User: The target is phosphoglycolate phosphatase, with this sequence: MKFKAVLFDLDGTLVNSLIDIADSINKVLQGNQLPTHSYEVINNFIGSGLRVLVTKALPETHRNEENIEKHFQAMMLNYRDNCTNKTIVYDGITELLEQLKSRNIKMAILSNKADELTKKIGLTLFPDYFEIVMGLKSEATKKPNPAAAIEISNDLGFSVEEILYVGDSDIDMQTARNANMYAVGVTWGYRPKEELLAEGAQSIINHPLDLLELL

The starting minibinder is: MDEEEFELWLRRFREAMGRLRDRVSPAEHRSFRRELERELRRGADGEEVLRELLAAAGMSEEEFEAFMAEVRR

Here is the predicted structure of the unmutated complex.
Amino acid sequence: MKFKAVLFDLDGTLVNSLIDIADSINKVLQGNQLPTHSYEVINNFIGSGLRVLVTKALPETHRNEENIEKHFQAMMLNYRDNCTNKTIVYDGITELLEQLKSRNIKMAILSNKADELTKKIGLTLFPDYFEIVMGLKSEATKKPNPAAAIEISNDLGFSVEEILYVGDSDIDMQTARNANMYAVGVTWGYRPKEELLAEGAQSIINHPLDLLELL
Amino acid sequence: MDEEEFELWLRRFREAMGRLRDRVSPAEHRSFRRELERELRRGADGEEVLRELLAAAGMSEEEFEAFMAEVRR
Repeated sequence: MKFKAVLFDLDGTLVNSLIDIADSINKVLQGNQLPTHSYEVINNFIGSGLRVLVTKALPETHRNEENIEKHFQAMMLNYRDNCTNKTIVYDGITELLEQLKSRNIKMAILSNKADELTKKIGLTLFPDYFEIVMGLKSEATKKPNPAAAIEISNDLGFSVEEILYVGDSDIDMQTARNANMYAVGVTWGYRPKEELLAEGAQSIINHPLDLLELL
Repeated sequence: MDEEEFELWLRRFREAMGRLRDRVSPAEHRSFRRELERELRRGADGEEVLRELLAAAGMSEEEFEAFMAEVRR
């Protein structure tokens, strides 16, 4: 057996969090009398953390640091209370996690979502599956910086070559490459297959259970 | 962190989770405990980790501060 662990992105890979994120930012924007966005537009803002999402959601004329901070704080307040309301597990994920667990393959989550929110979503929606659930603790270590992925490798006790990195975005493929982990791109998430391949996906899978063929 | 401090924070975690027993399943409890142990072994600040995990488990900030005031005694 070549691979001993799987490191998963959260949003767009394990869970579809689009509706909860979009409803929260649009409520903040509407409360400040600013233009709201469709789910399709907000989908394009996901992946680099909520501060970046808030920045992109604001009109360009409102993107000064003071305004970004104000709206980010409002977003965090609203989203913390609502981050599990309409967030759903992608079809096939639970069966995949059961199969990985039965094969003694260790599992971790790594996300650019704030660490508190990542733990809330990951630990409550996937109890007893993940050895490590890690979100963003410092802007300096944000993906595609490999530092957090390498930290997970060390904490699990496996070399980076023994880890599959599974994600749905260019950021995930870049992180896997930077950490020297095997990059698996998934097609059911937020970004198109062509972007994943261009950024170095070594395998593309169309359904969660397809991952088992790489083990 | 030394073993005595590790066990202190683990005990505080167990006490807090006892207050949350109607809000947290046994499987969730094990997941939060495992994550607490990992963070503590990495040298994370015990109070910060406890606050983060108990918030994720559904404890309000007010509940957390009251709990900490009680156990700091």

Every structure and binding effect discussed here is computed rather than measured.

The first round is p.Ser31Lys. In binder helix 2, Ser31 hydrogen-bonds to the backbone of target Asp128. What does the mutation do to affinity?

Advisor: It sharply reduces predicted affinity, and no reliable pose emerges. Lysine is probably too long for a position so near the target's backbone. The starting design remains the parent, the best design so far, on which each mutation is made.

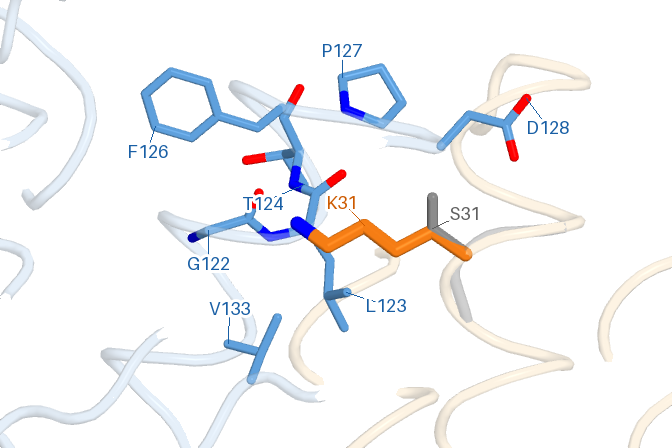
Binder p.Ser31Lys overlaid on the parent's pose near target Leu123, Pro127 and Asp128, with the old side chain gray, the new one orange and target residues blue. These views use one predicted model apiece and draw its polar contacts as dashes; the text follows the consensus of the predictions, so the two can differ.

User: Binder Phe32 rests against target Leu123 and Thr124. True or false: relative to the parent, p.Phe32Leu would favor binding.

Advisor: False; it is predicted to disfavor binding. The binder's placement becomes uncertain, perhaps because leucine covers this patch less fully than the aromatic ring.

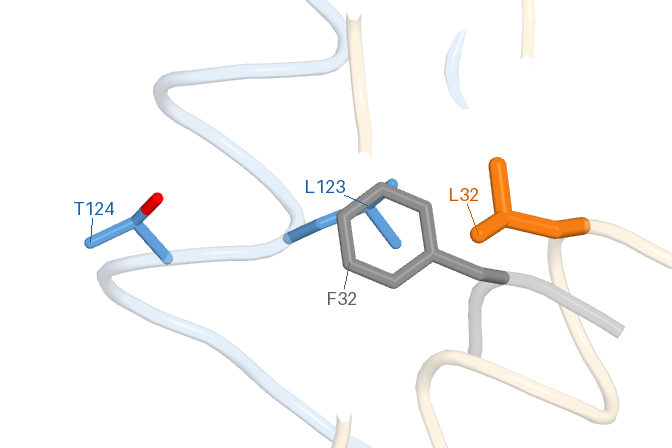
Binder p.Phe32Leu beside target Leu123 and Thr124.

User: Binder Arg30 forms a salt bridge with target Asp128. With p.Arg30His, would the complex be more or less stable?

Advisor: Less stable, as modelled, with no dependable pose. Histidine is shorter and mostly neutral, so it is likely a poorer partner for the aspartate.

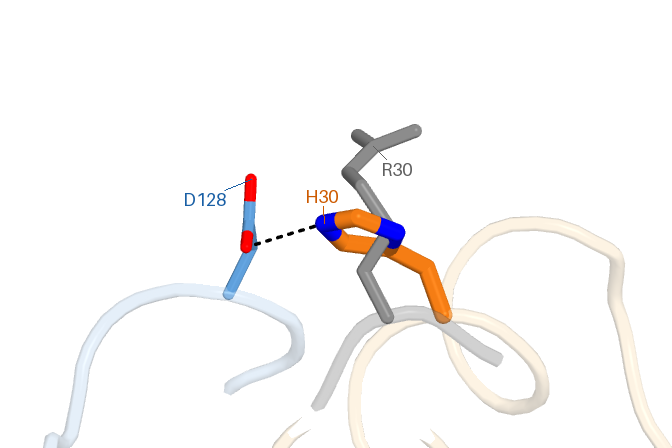
Binder p.Arg30His with target Asp128.

User: Binder Glu35 lies against target Lys119 and pairs with its charge. Does p.Glu35Asp improve affinity?

Advisor: No, predicted affinity drops, and the new contacts cannot be assigned. Aspartate keeps the charge but is one carbon shorter, which suggests that reach matters here.

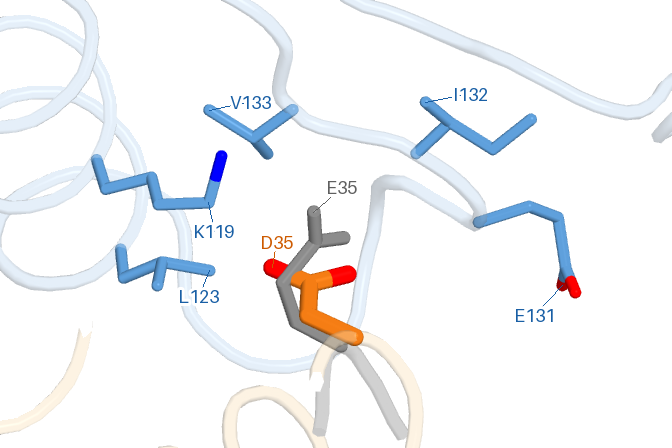
Binder p.Glu35Asp near target Lys119, Leu123 and Val133.

User: Binder Glu39 bridges to target Lys119 and Lys137, though it also sits near the negative Asp115. What does p.Glu39Arg do to affinity?

Advisor: It greatly reduces computed affinity, leaving no trustworthy pose. A long, positive side chain facing two target lysines would plausibly be repelled.

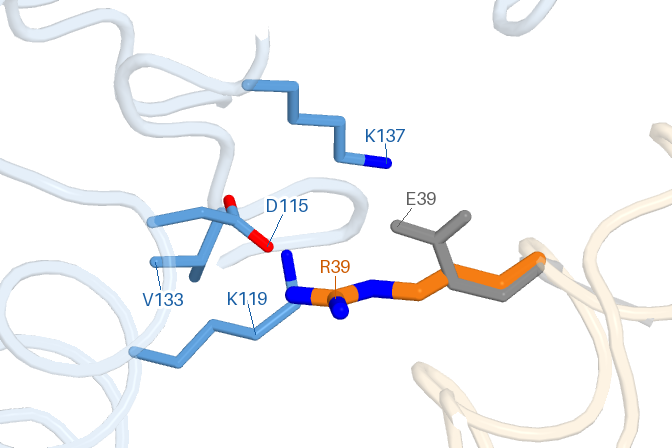
Binder p.Glu39Arg overlaid on the parent's pose near target Asp115, Lys119 and Lys137.

User: Binder Arg38 touches target Ile132 and pairs with Asp155, with the target's positive Lys119 and Lys137 nearby. True or false: p.Arg38Asn would favor binding.

Advisor: False; predicted binding is much weaker, and the binder has no clear placement. Asparagine probably lacks the length and positive charge needed to engage the target's acidic side chains.

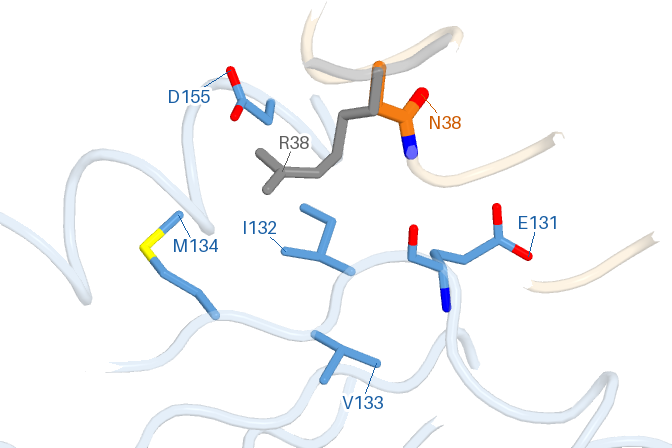
Binder p.Arg38Asn superimposed on the parent's pose by target Glu131, Ile132 and Asp155.

User: In binder helix 3, Glu52 presses against target Asp115 and Glu116, despite sharing their charge, and hydrogen-bonds to the Glu116 backbone. Would p.Glu52Ala make the complex more or less stable?

Advisor: About equally stable in the prediction, so the parent stays. Ala52 only grazes target Glu116, while binder Ala55 settles against that residue. Relief from charge repulsion may offset the lost contacts.

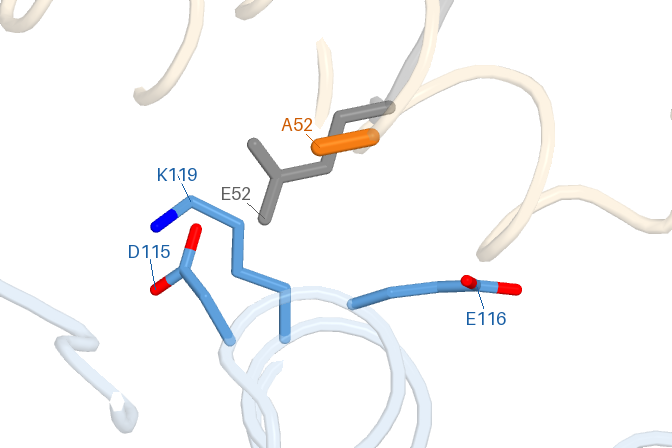
Binder p.Glu52Ala beside target Asp115, Glu116 and Lys119.

User: Binder Ser31 still has its hydrogen bond to the backbone of target Asp128. Does p.Ser31Trp improve affinity?

Advisor: No, predicted affinity falls steeply, and the pose is unresolved. As with lysine, the likely trouble is too much bulk where the helix runs close to the target.

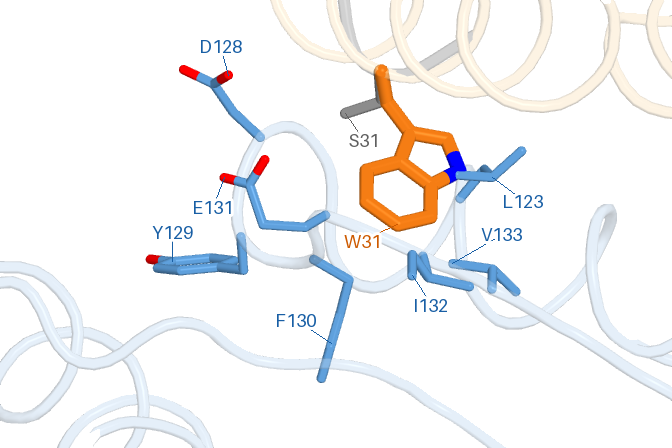
Binder p.Ser31Trp overlaid on the parent's pose near target Leu123, Asp128 and Phe130.

User: Back to binder Glu39, with its salt bridges to target Lys119 and Lys137 and its proximity to Asp115. What does p.Glu39Gln do to affinity?

Advisor: It raises predicted affinity, and this variant becomes the parent. The binder shifts, leaving Gln39 just brushing target Glu131. Binder Glu28 gains a salt bridge to target Lys120, binder Phe32 leans on that same lysine, and binder Glu35 meets target Leu123.

In exchange, binder Ala27 leaves target Pro127, and binder Arg30 and Ser31 lose their bonds to target Asp128. The benefit seems to come from this rearrangement, which a neutral amide may permit by releasing the old charge pairs without adding repulsion.

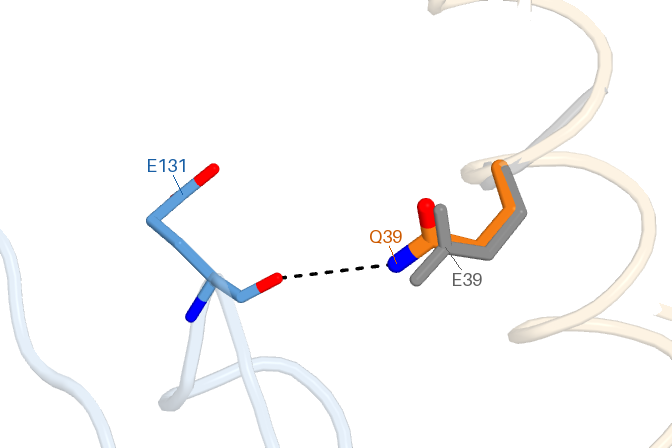
Binder p.Glu39Gln near target Glu131, with the old binder superimposed on the new pose.

User: Binder Glu28 now pairs with target Lys120. True or false: p.Glu28Met would favor binding.

Advisor: False; it strongly disfavors binding in the prediction, and no convincing pose remains. Methionine has no charge to offer the lysine, which suggests that a polar, acidic group helps anchor this end of the helix.

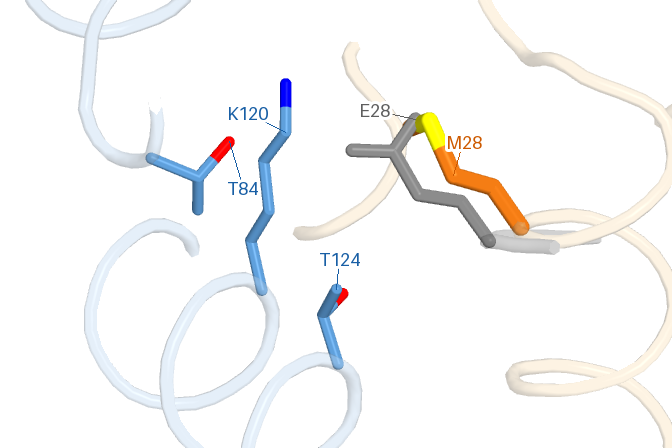
Binder p.Glu28Met overlaid on the parent's pose near target Lys120 and Thr124.

User: In binder helix 1, Asp22 makes no consistent contact with the target. With p.Asp22Glu, would the complex be more or less stable?

Advisor: About equally stable, as computed, and the parent is kept. Glu22 finds no lasting partner either. Elsewhere, binder Glu28 trades its salt bridge with target Lys120 for contact with Thr124. A conservative change away from the interface would be expected to matter little.

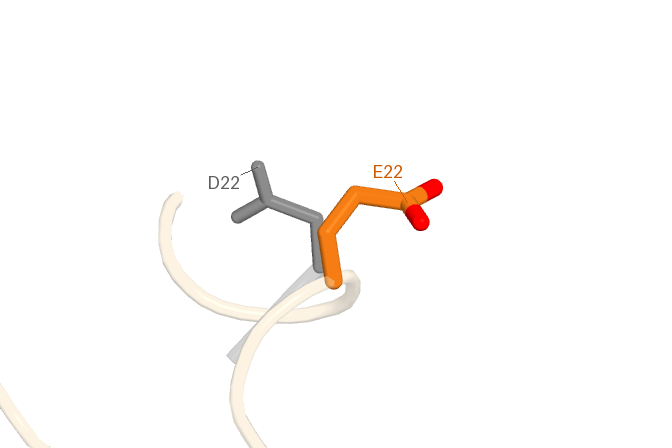
Binder p.Asp22Glu, with no target residue near enough to show.

User: In the current parent, binder Ser31 only skims target Leu123, Thr124 and Pro127. Does p.Ser31Val improve affinity?

Advisor: No, modelled affinity drops a long way, and the binder cannot be placed reliably. Even valine's modest branch may crowd this spot, and it also removes the hydroxyl. Together with lysine and tryptophan, it points to a need for something small and polar.

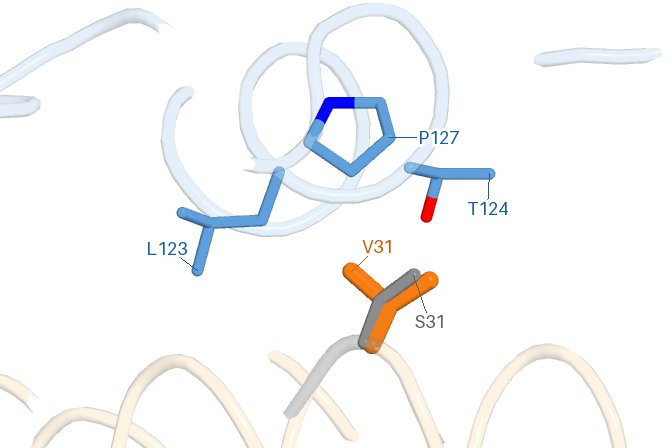
Binder p.Ser31Val superimposed on the parent's pose beside target Leu123, Thr124 and Pro127.

User: Binder Arg38 now hydrogen-bonds to the backbones of target Phe130 and Glu131, and it also lies against Glu131 and pairs with its charge. What does p.Arg38Lys do to affinity?

Advisor: It raises predicted affinity substantially, so it joins p.Glu39Gln in the parent. Lys38 keeps the bond to the target Phe130 backbone and the contact with Glu131, though not the salt bridge or the second backbone bond. Along the helix, binder Glu28 now touches and hydrogen-bonds to target Thr124, and binder Ser31 bonds to the backbone of target Leu123.

Unlike asparagine, lysine preserves the positive charge and most of the reach, and its slimmer tip may let the whole helix seat better.

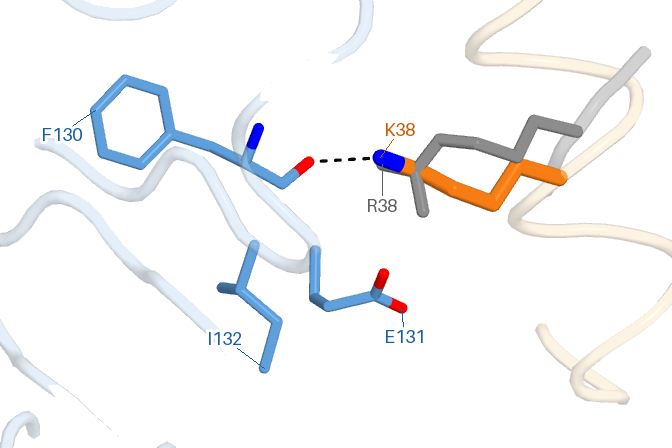
Binder p.Arg38Lys with target Phe130, Glu131 and Ile132.

User: Binder Glu52 is still near target Asp115, but now rests on Lys119 and forms salt bridges with Lys119 and Lys137. True or false: p.Glu52Asn would favor binding.

Advisor: False; computed binding is far weaker. Asn52 hydrogen-bonds to target Asp115, but both salt bridges are gone. Binder Lys38 also loses its contact with target Glu131, and binder Gln39 and Arg42 lose bonds to the backbones of target Glu131 and Asp155, respectively.

Alanine's harmlessness here belongs to the earlier pose. Since the shift, this glutamate appears to serve the two lysines that binder Glu39 originally paired with.

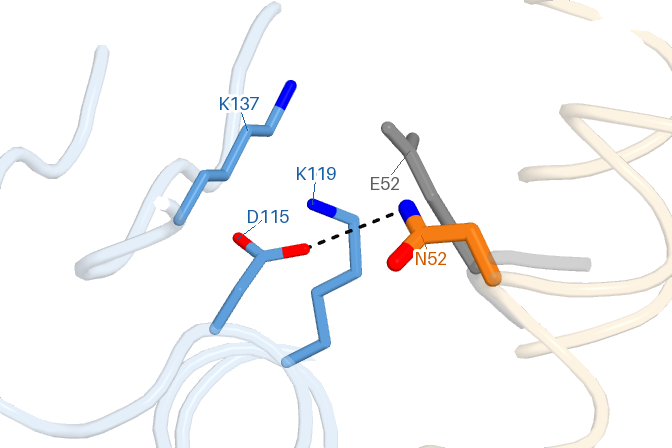
Binder p.Glu52Asn among target Asp115, Lys119 and Lys137.

User: Binder Arg34 lies against target Asp128 and forms a salt bridge with it. Would p.Arg34His make the complex more or less stable?

Advisor: Less stable, by prediction. His34 manages a hydrogen bond to target Asp128, while binder Glu28 loses its salt bridge to target Lys120 and its hydrogen bond to Thr124. A short, largely uncharged ring probably holds the aspartate less firmly.

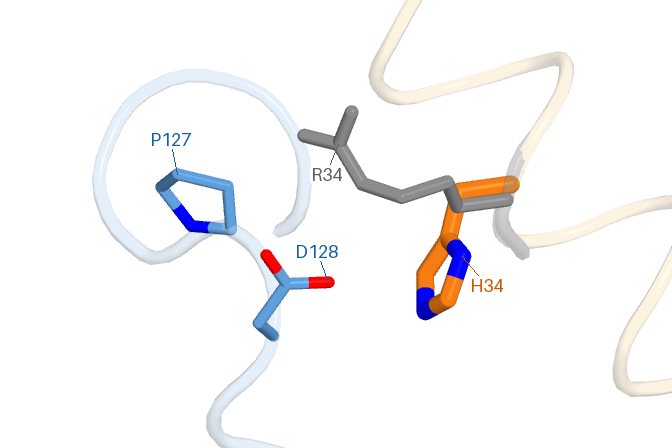
Binder p.Arg34His beside target Pro127 and Asp128.

User: In binder helix 3, Ala56 nestles against target Glu116, Lys119 and Lys120. Does p.Ala56Lys improve affinity?

Advisor: No, expected affinity plunges, with no settled pose. Lysine likely overfills a snug site while bringing positive charge next to two target lysines.

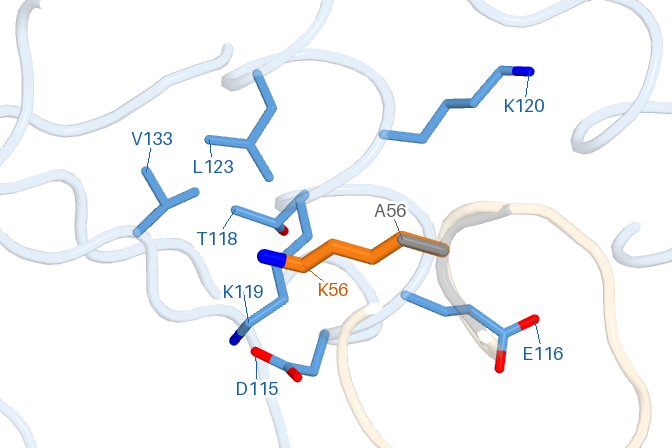
Binder p.Ala56Lys overlaid on the parent's pose near target Glu116, Lys119 and Lys120.

User: Binder Glu35 currently rests on target Leu123. What does p.Glu35Tyr do to affinity?

Advisor: It raises predicted affinity and is carried into the parent. Tyr35 keeps the contact with target Leu123, extends to Ile132 and Val133, and hydrogen-bonds to the Val133 backbone. Binder Ser31 also meets target Pro127, and binder Lys38 gains a salt bridge with target Glu131.

An aromatic ring plausibly suits this hydrophobic patch better than a carboxylate, and it supplies the reach that aspartate lacks.

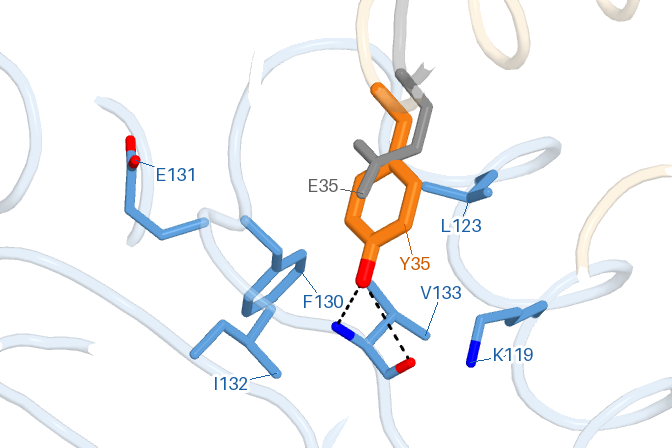
Binder p.Glu35Tyr with target Leu123, Ile132 and Val133.

User: Binder Ala56 still sits against target Glu116, Lys119 and Lys120. True or false: p.Ala56His would favor binding.

Advisor: False; it is predicted to disfavor binding heavily, and the contacts are uncertain. Histidine is mostly neutral, so size is the likelier problem it shares with lysine.

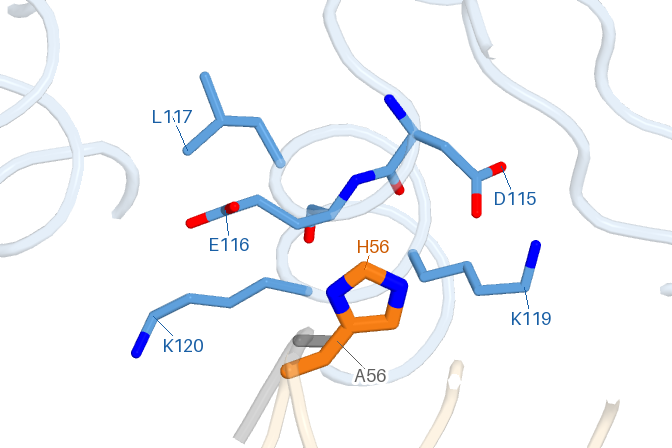
Binder p.Ala56His near target Glu116, Lys119 and Lys120.

User: Which design comes out best overall?

Advisor: The one carrying p.Glu35Tyr/p.Arg38Lys/p.Glu39Gln. It is predicted to bind far better than the starting design, and its interface is modelled with confidence. Its sequence is: MDEEEFELWLRRFREAMGRLRDRVSPAEHRSFRRYLEKQLRRGADGEEVLRELLAAAGMSEEEFEAFMAEVRR

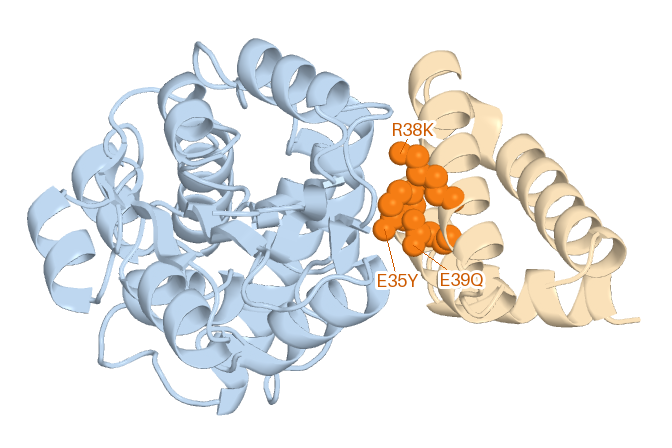
The whole final complex, with the target pale blue, the binder pale orange and the side chains that differ from the start as orange spheres.

User: What does this target want from a binder?

Advisor: The predictions favor an interface carried by binder helix 2, with aromatic side chains at its center: Phe32 on target Lys120 and Leu123, and Tyr35 on target Leu123, Ile132 and Val133. Complementary charges surround them, with binder Glu28 at target Lys120, binder Arg34 at target Asp128, and binder Lys38 and Arg42 at target Glu131. Neutral glutamine is favored at binder position 39, where it bonds to the target Glu131 backbone. From helix 3, binder Glu52 supplies the negative charge for target Lys119 and Lys137.

They also favor small side chains at binder Ser31 and Ala56. The things to avoid are added bulk at those two positions, arginine at 39, shortened side chains such as histidine at 34, aspartate at 35 or asparagine at 38, and, in the final pose, loss of the acids at 28 and 52.